# Designing a nanobody against a DUF6883 domain-containing protein

Target, from unclassified Cyanobacteriota: MRIPVGADIPQEKLTHYLLLPKARNDKSKFLAQAGFTQEHPDALRLAIVSLTQSTETVEDGNNEYGVFYRIEGTLQGINGRNLAVIIIWIRWDVDNSFHFVTLKPQREPRT

Starting nanobody, numbered sequentially: QVQLQESGGGLVQPGGSLRLSCAASGTFSGDSVLGWYRQAPGKERELVASILLTVFLDYAESVEGRFTISRDNVKNTLYLQMNSLKPEDTAMYYCRDMVTNSWGQGTQVTVSS

Backbone model:
Amino acid sequence: MRIPVGADIPQEKLTHYLLLPKARNDKSKFLAQAGFTQEHPDALRLAIVSLTQSTETVEDGNNEYGVFYRIEGTLQGINGRNLAVIIIWIRWDVDNSFHFVTLKPQREPRT
Amino acid sequence: QVQLQESGGGLVQPGGSLRLSCAASGTFSGDSVLGWYRQAPGKERELVASILLTVFLDYAESVEGRFTISRDNVKNTLYLQMNSLKPEDTAMYYCRDMVTNSWGQGTQVTVSS
Repeated sequence: MRIPVGADIPQEKLTHYLLLPKARNDKSKFLAQAGFTQEHPDALRLAIVSLTQSTETVEDGNNEYGVFYRIEGTLQGINGRNLAVIIIWIRWDVDNSFHFVTLKPQREPRT
Repeated sequence: QVQLQESGGGLVQPGGSLRLSCAASGTFSGDSVLGWYRQAPGKERELVASILLTVFLDYAESVEGRFTISRDNVKNTLYLQMNSLKPEDTAMYYCRDMVTNSWGQGTQVTVSS
């Protein structure tokens, strides 16, 4: 199953969560490697949506709010660098709408 | 719109502990990122800790290992356990639902002998 077209990502999750600079556990530093910045969240939104629309999801558990769906893939950066990521979505039980949860790095694949 | 109310602040000695609570008037949304912020006198408001869906936790470096964010979805309450408090932790502490951009009124924490 794929996440429906028109599922959106709250701008505040981009600017105040993913792209918020921190001293430790800093998702913004990871995303900046691919050129994503807090001042221009739309580039990150488009990259997340593009990967989401092109990838089948894996159902990955549930909680009191709904069912989690996981996407593993490559996030295309605006500076020519790509990032291996896991994107997590939730389908809310109350209305079956899909909501962006988070993005995190994949572990580096090595043989 | 969710209304938030902090409690649990007060005066405490260095090395002491406090637990802040943030009660919500409605249910936190399932995709909300909840956070504790603080503002010391003469400084900008800064993020101290955030939590998403009880499992995705982030902390400011200055508080990591000393503070613990948690939430109770049955009570619809956000917590901040603060241990090993230092004078530099003195600030007004605010809870926030970062997706709805809802703020509480704040609770004062003062660490002084």

All structures and binding effects described here are computed predictions, not measurements.

## Trial 1

Q: Binder D31, in CDR1, touches target W92 and H99 and hydrogen-bonds through the backbone to target K13. What does D31->R do?

A: It is expected to hurt, leaving no reliable pose. Losing a negative charge near target K13 may be why. The starting design remains the template, the best so far.

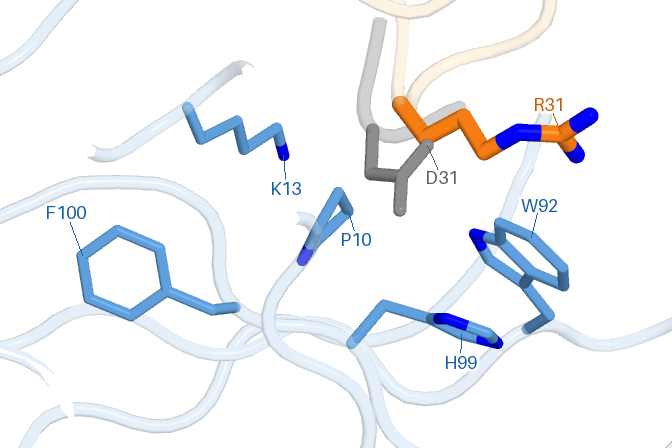
D31->R near target K13, W92 and H99, with the old side chain gray, the new one orange and the target's residues blue. The close-ups each come from a single predicted structure, whose polar contacts are dashed; the text goes by what most predictions agree on, which may be fewer bonds.

## Trial 2

Q: Binder F28 grazes target Y65, S29 meets target W92, L53 rests on target Y65, F68 and V101, and R96 brushes target H16. How does F28->L + S29->N + L53->N + R96->W fare?

A: The set is expected to hurt and is dropped. Its pose is uncertain, though polar asparagine plausibly suits L53's hydrophobic surroundings poorly.

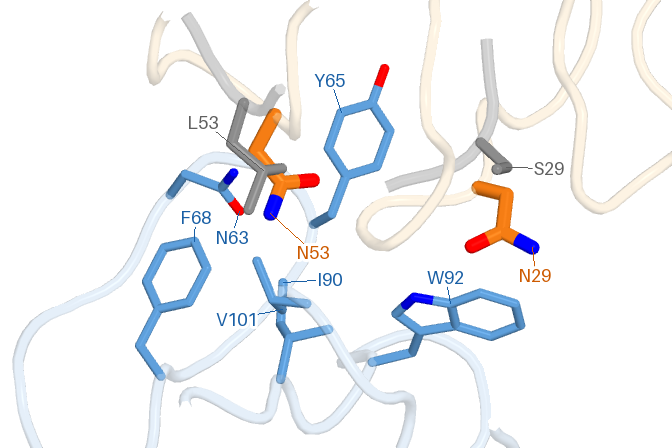
L53->N + S29->N near target Y65, F68, W92 and V101.

## Trial 3

Q: Binder D58, in CDR2, forms a salt bridge with target K22, while M98 skims target E12 and H16. What about D58->F + M98->V?

A: The template stays, as this pair is expected to hurt. No dependable pose emerges, perhaps because phenylalanine cannot keep the salt bridge.

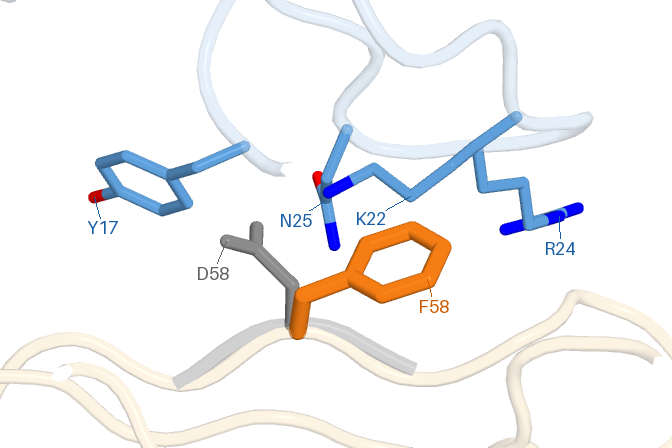
D58->F, overlaid on the template's pose, near target K22, R24 and N25.

## Trial 4

Q: Binder D31 sits by target K13, while L52, L53 and F56 cover a patch including target Y17, F68, I88 and V101. What follows from D31->S + L52->I + L53->F + F56->Y?

A: The combination is expected to hurt and is discarded. The binder cannot be placed reliably, and no single swap can be blamed.

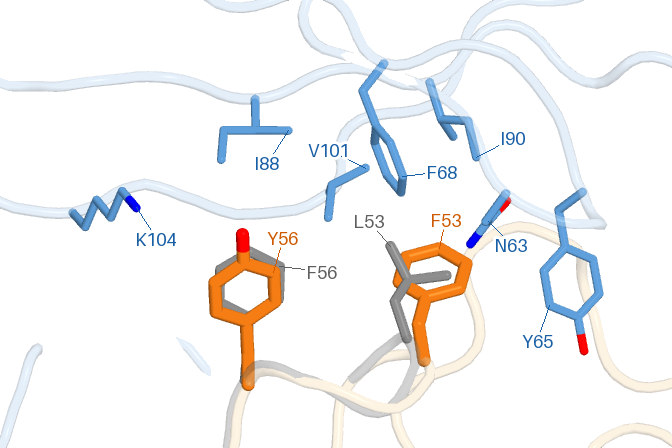
F56->Y + L53->F, overlaid on the template's pose, near target F68, I88 and V101.

## Trial 5

Q: Binder D58 pairs with target K22, and V99, in CDR3, touches target P10. How does D58->W + V99->D fare?

A: This is expected to hurt, so the template stands. The pose is unresolved, and the missing acid at 58 is again a suspect.

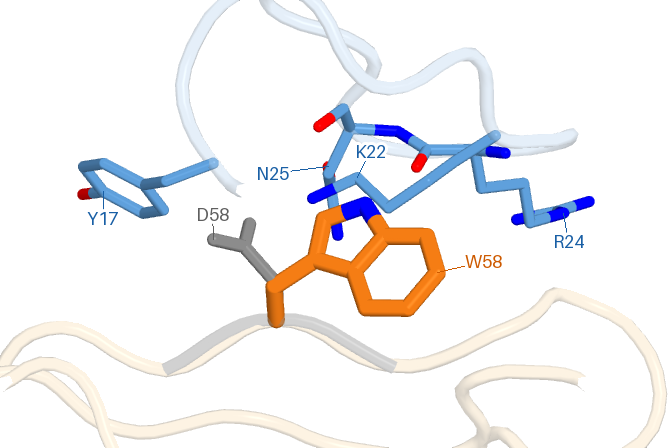
D58->W, overlaid on the template's pose, near target K22, R24 and N25.

## Trial 6

Q: Binder L53 lies against target Y65, F68 and V101, T54 lacks a steady partner, and M98 and V99 sit near target H16 and P10, respectively. What does L53->G + T54->N + M98->I + V99->L do?

A: Together they are expected to hurt and are set aside. No trustworthy pose results, possibly because glycine leaves the hydrophobic patch uncovered.

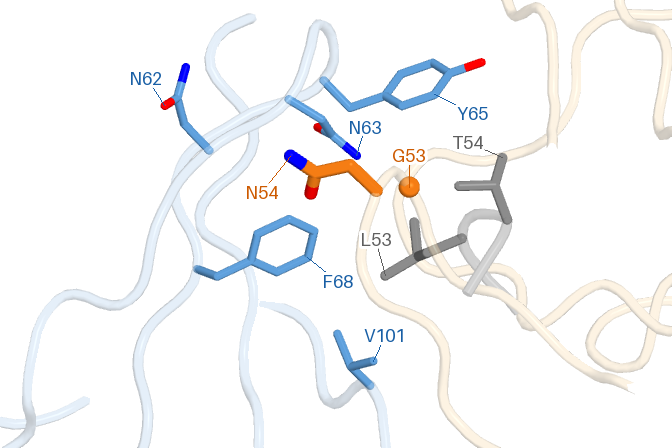
L53->G + T54->N near target N63, Y65, F68 and V101.

## Trial 7

Q: Binder G30 grazes target Y65 and W92, and V55 makes no lasting contact. What about G30->Q + V55->R?

A: The pair is expected to help and becomes the template. Q30 settles against both rings. R55 touches target F68 and engages target D60 through a salt bridge and a hydrogen bond to its backbone. These gains probably outweigh binder N73's lost hydrogen bond to target E64, though the two swaps' shares are unknown.

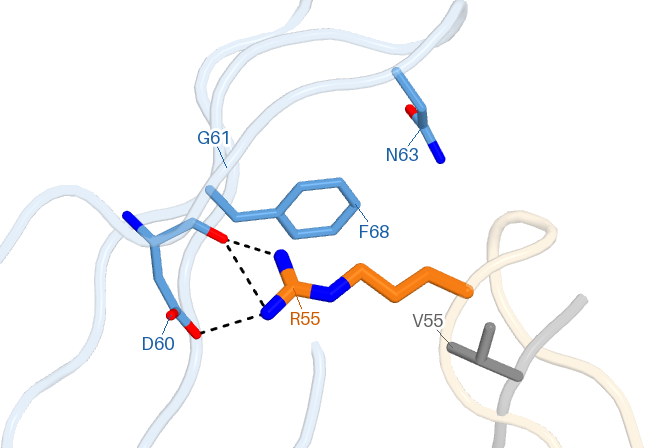
V55->R near target D60, N63 and F68.

## Trial 8

Q: Binder T54 now brushes target N63, E64 and Y65. What does T54->N do?

A: It is expected to help and joins the template. N54 hydrogen-bonds to target E64 and leans on target Y65, probably because its amide reaches farther than threonine's hydroxyl.

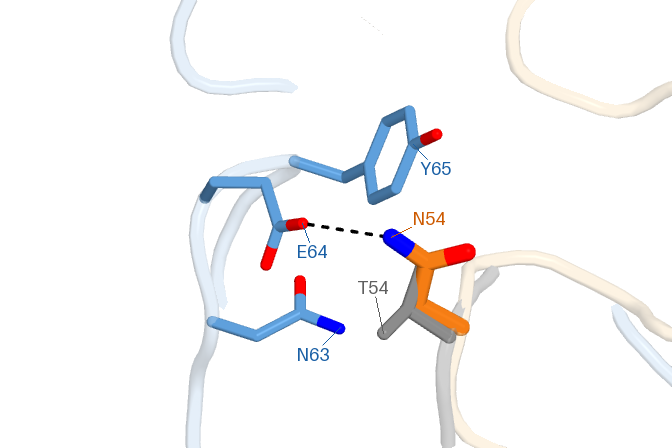
T54->N near target N63, E64 and Y65.

## Trial 9

Q: Binder R55 holds target D60 and F68, while R96 skims target H16 and L20. How does R55->H + R96->D fare?

A: The pair is expected to hurt badly and is dropped. H55 keeps only target F68. D96 gains a salt bridge with target K22, but the pose shifts, separating binder L52 from target K13 and Y17, and binder N54 from target Y65. Shorter, mostly neutral histidine probably cannot replace arginine beside target D60.

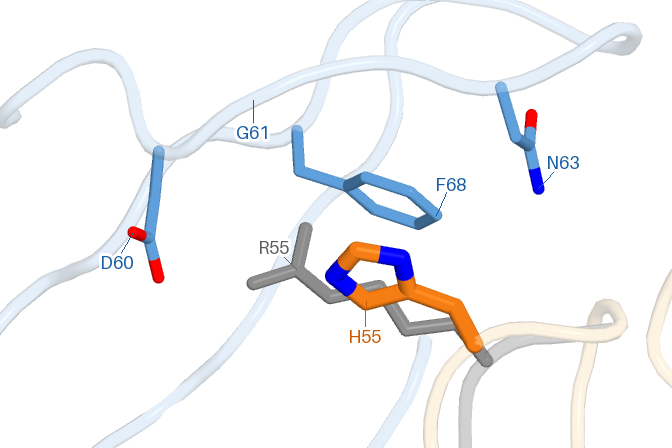
R55->H near target D60, N63 and F68.

## Trial 10

Q: Binder M98 lightly touches target H16 and Y17, and V99 now grazes target E12 and K13. What follows from M98->I + V99->L?

A: These swaps are expected to help and enter the template. I98 remains marginal, while the longer L99 nestles against target E12 and K13, a plausible source of the gain, although binder L52 loses touch with that lysine. With trial 8, this points to L53->G as trial 6's likely problem.

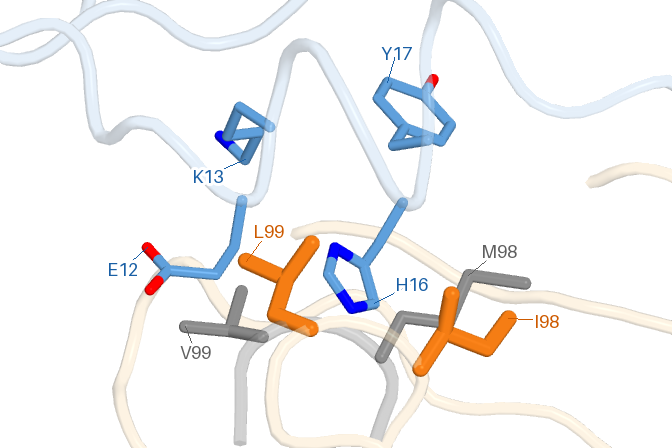
V99->L + M98->I near target E12, K13 and H16.

## Trial 11

Q: Binder Q30 meets target Y65 and W92, L52 covers target Y17 and V101, N54 bonds to target E64, and F56 contacts target F68, I88, V101 and T102. What does Q30->P + L52->D + N54->T + F56->Y do?

A: The set is expected to hurt severely, and the template stays. No pose is dependable. Undoing trial 8 and putting a charge against a hydrophobic surface may both contribute.

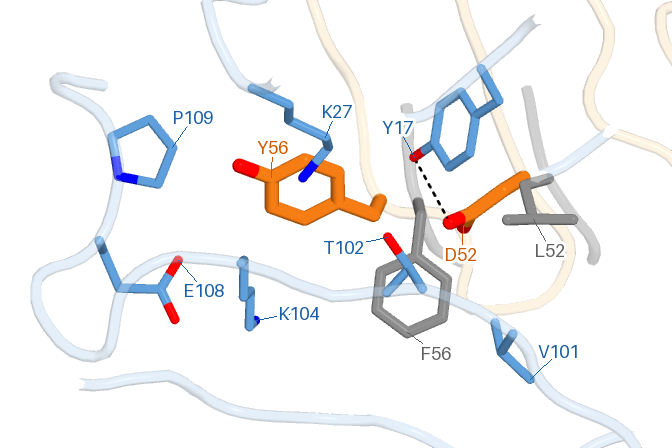
F56->Y + L52->D near target Y17, V101 and T102.

## Trial 12

Q: Binder D58 pairs with target K22 and now hydrogen-bonds to target N25. What about D58->I?

A: Even alone, this swap is expected to hurt greatly, so D58 stays. The pose becomes uncertain. Like phenylalanine and tryptophan, isoleucine lacks the carboxylate this polar loop seems to need.

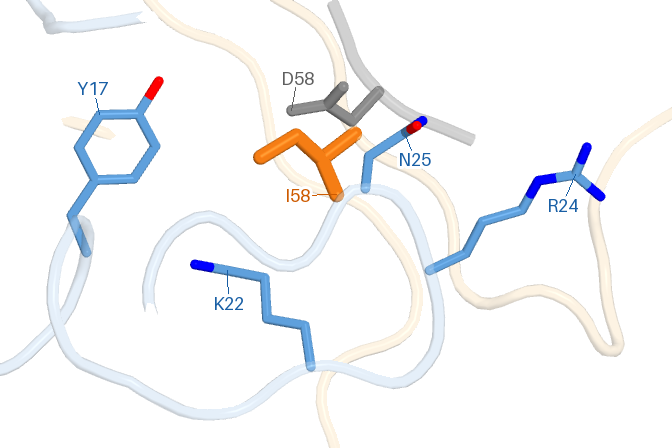
D58->I near target K22, R24 and N25.

## Trial 13

Q: Binder D31 touches target W92. L53 rests on target Y65, F68, I90 and V101, with a backbone hydrogen bond to target N63. How does D31->N + L53->R fare?

A: It is expected to hurt substantially and is discarded. No reliable placement emerges. Removing the acid at 31 or crowding a charge into the hydrophobic patch could be responsible.

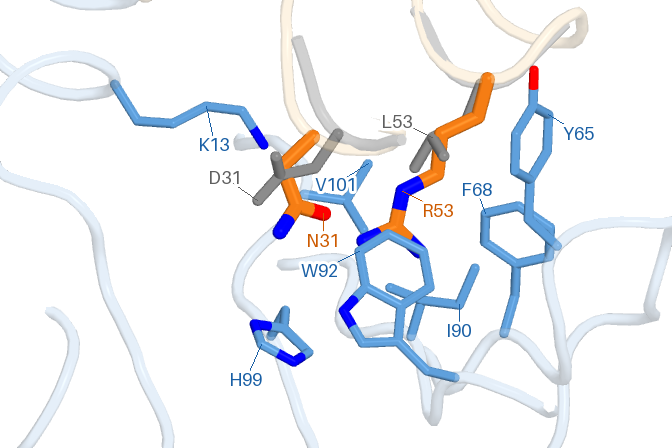
L53->R + D31->N, overlaid on the template's pose, near target K13, Y65, F68 and W92.

## Trial 14

Q: Binder L52 spans target Y17 and V101. What does L52->A do?

A: The template keeps leucine, since trimming it is expected to hurt sharply. A52 only grazes target V101. Binder D31 gains a salt bridge with target K13, but binder D58, E64 and N73 lose contacts with target N25, R24 and Y65, respectively. Leucine's fit probably steadies the wider interface.

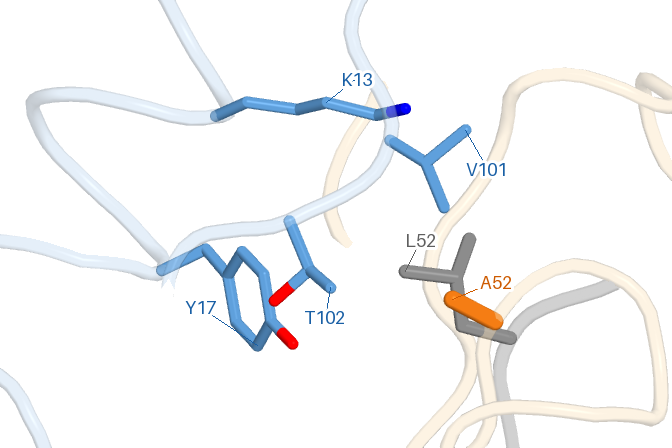
L52->A near target Y17, V101 and T102.

## Trial 15

Q: Binder Q30 lies on target Y65 and W92, L53 covers the patch around target F68, and F28 and T100 lack steady partners. What follows from F28->I + Q30->R + L53->V + T100->R?

A: The set is expected to help and becomes the template. R30 keeps both rings, adding a salt bridge with target D93, contact with target V94 and a hydrogen bond to the backbone of target Y65. V53 retains target N63, Y65 and F68, trading target I90 and V101 for W92. I28 and R100 make no steady contact. R30's charge pairing may drive the gain, but it is not tested alone.

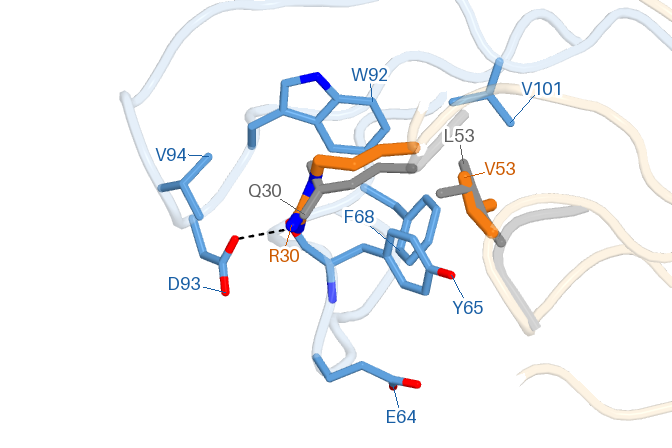
L53->V + Q30->R near target Y65, F68, W92 and D93.

## Trial 16

Q: Binder R30 engages target Y65, W92, D93 and V94, while L52 covers target Y17 and V101. What about R30->Y + L52->G?

A: This pair is expected to hurt heavily and is dropped. The pose is unresolved. Tyrosine cannot keep the salt bridge, and glycine removes even more than alanine did, so either could matter.

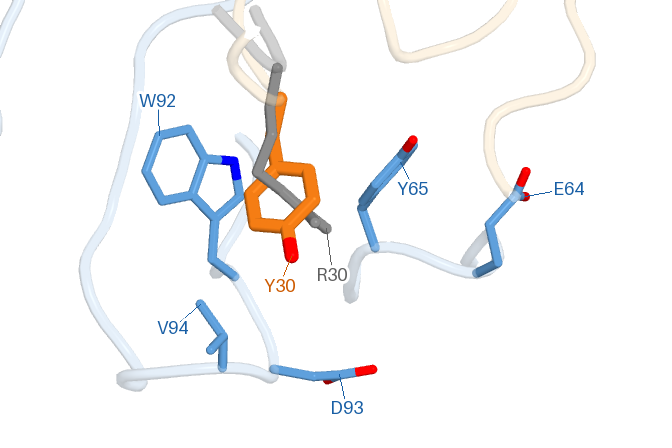
R30->Y near target Y65, W92, D93 and V94.

## What the target wants

The best design comes from trial 15. It has a confidently modelled interface and is predicted to bind far better than the start.

Final sequence: QVQLQESGGGLVQPGGSLRLSCAASGTISRDSVLGWYRQAPGKERELVASILVNRFLDYAESVEGRFTISRDNVKNTLYLQMNSLKPEDTAMYYCRDILRNSWGQGTQVTVSS

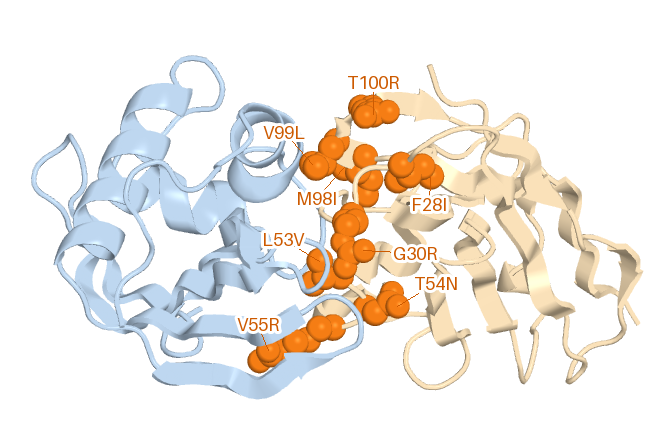
The final complex, with the target pale blue, the binder pale orange and side chains that differ from the start as orange spheres.

The predictions favor a hydrophobic CDR2 core: binder L52 on target Y17 and V101, valine or leucine at binder 53 against target Y65 and F68, and binder F56 on target I88, V101 and T102.

Around it, they favor matched polar partners: binder R30 with target D93, N54 with target E64, R55 with target D60, and D58 with target K22. They also favor binder D31 and L99 beside target K13, although D31 lies near the like-charged target D8.

The clearest things to avoid, each predicted to hurt alone, are alanine at binder 52, isoleucine at 58 and arginine at 31. Polar, aromatic or glycine replacements at 53, histidine at 55 and tyrosine at 56 also look unfavorable, but appear only alongside other swaps.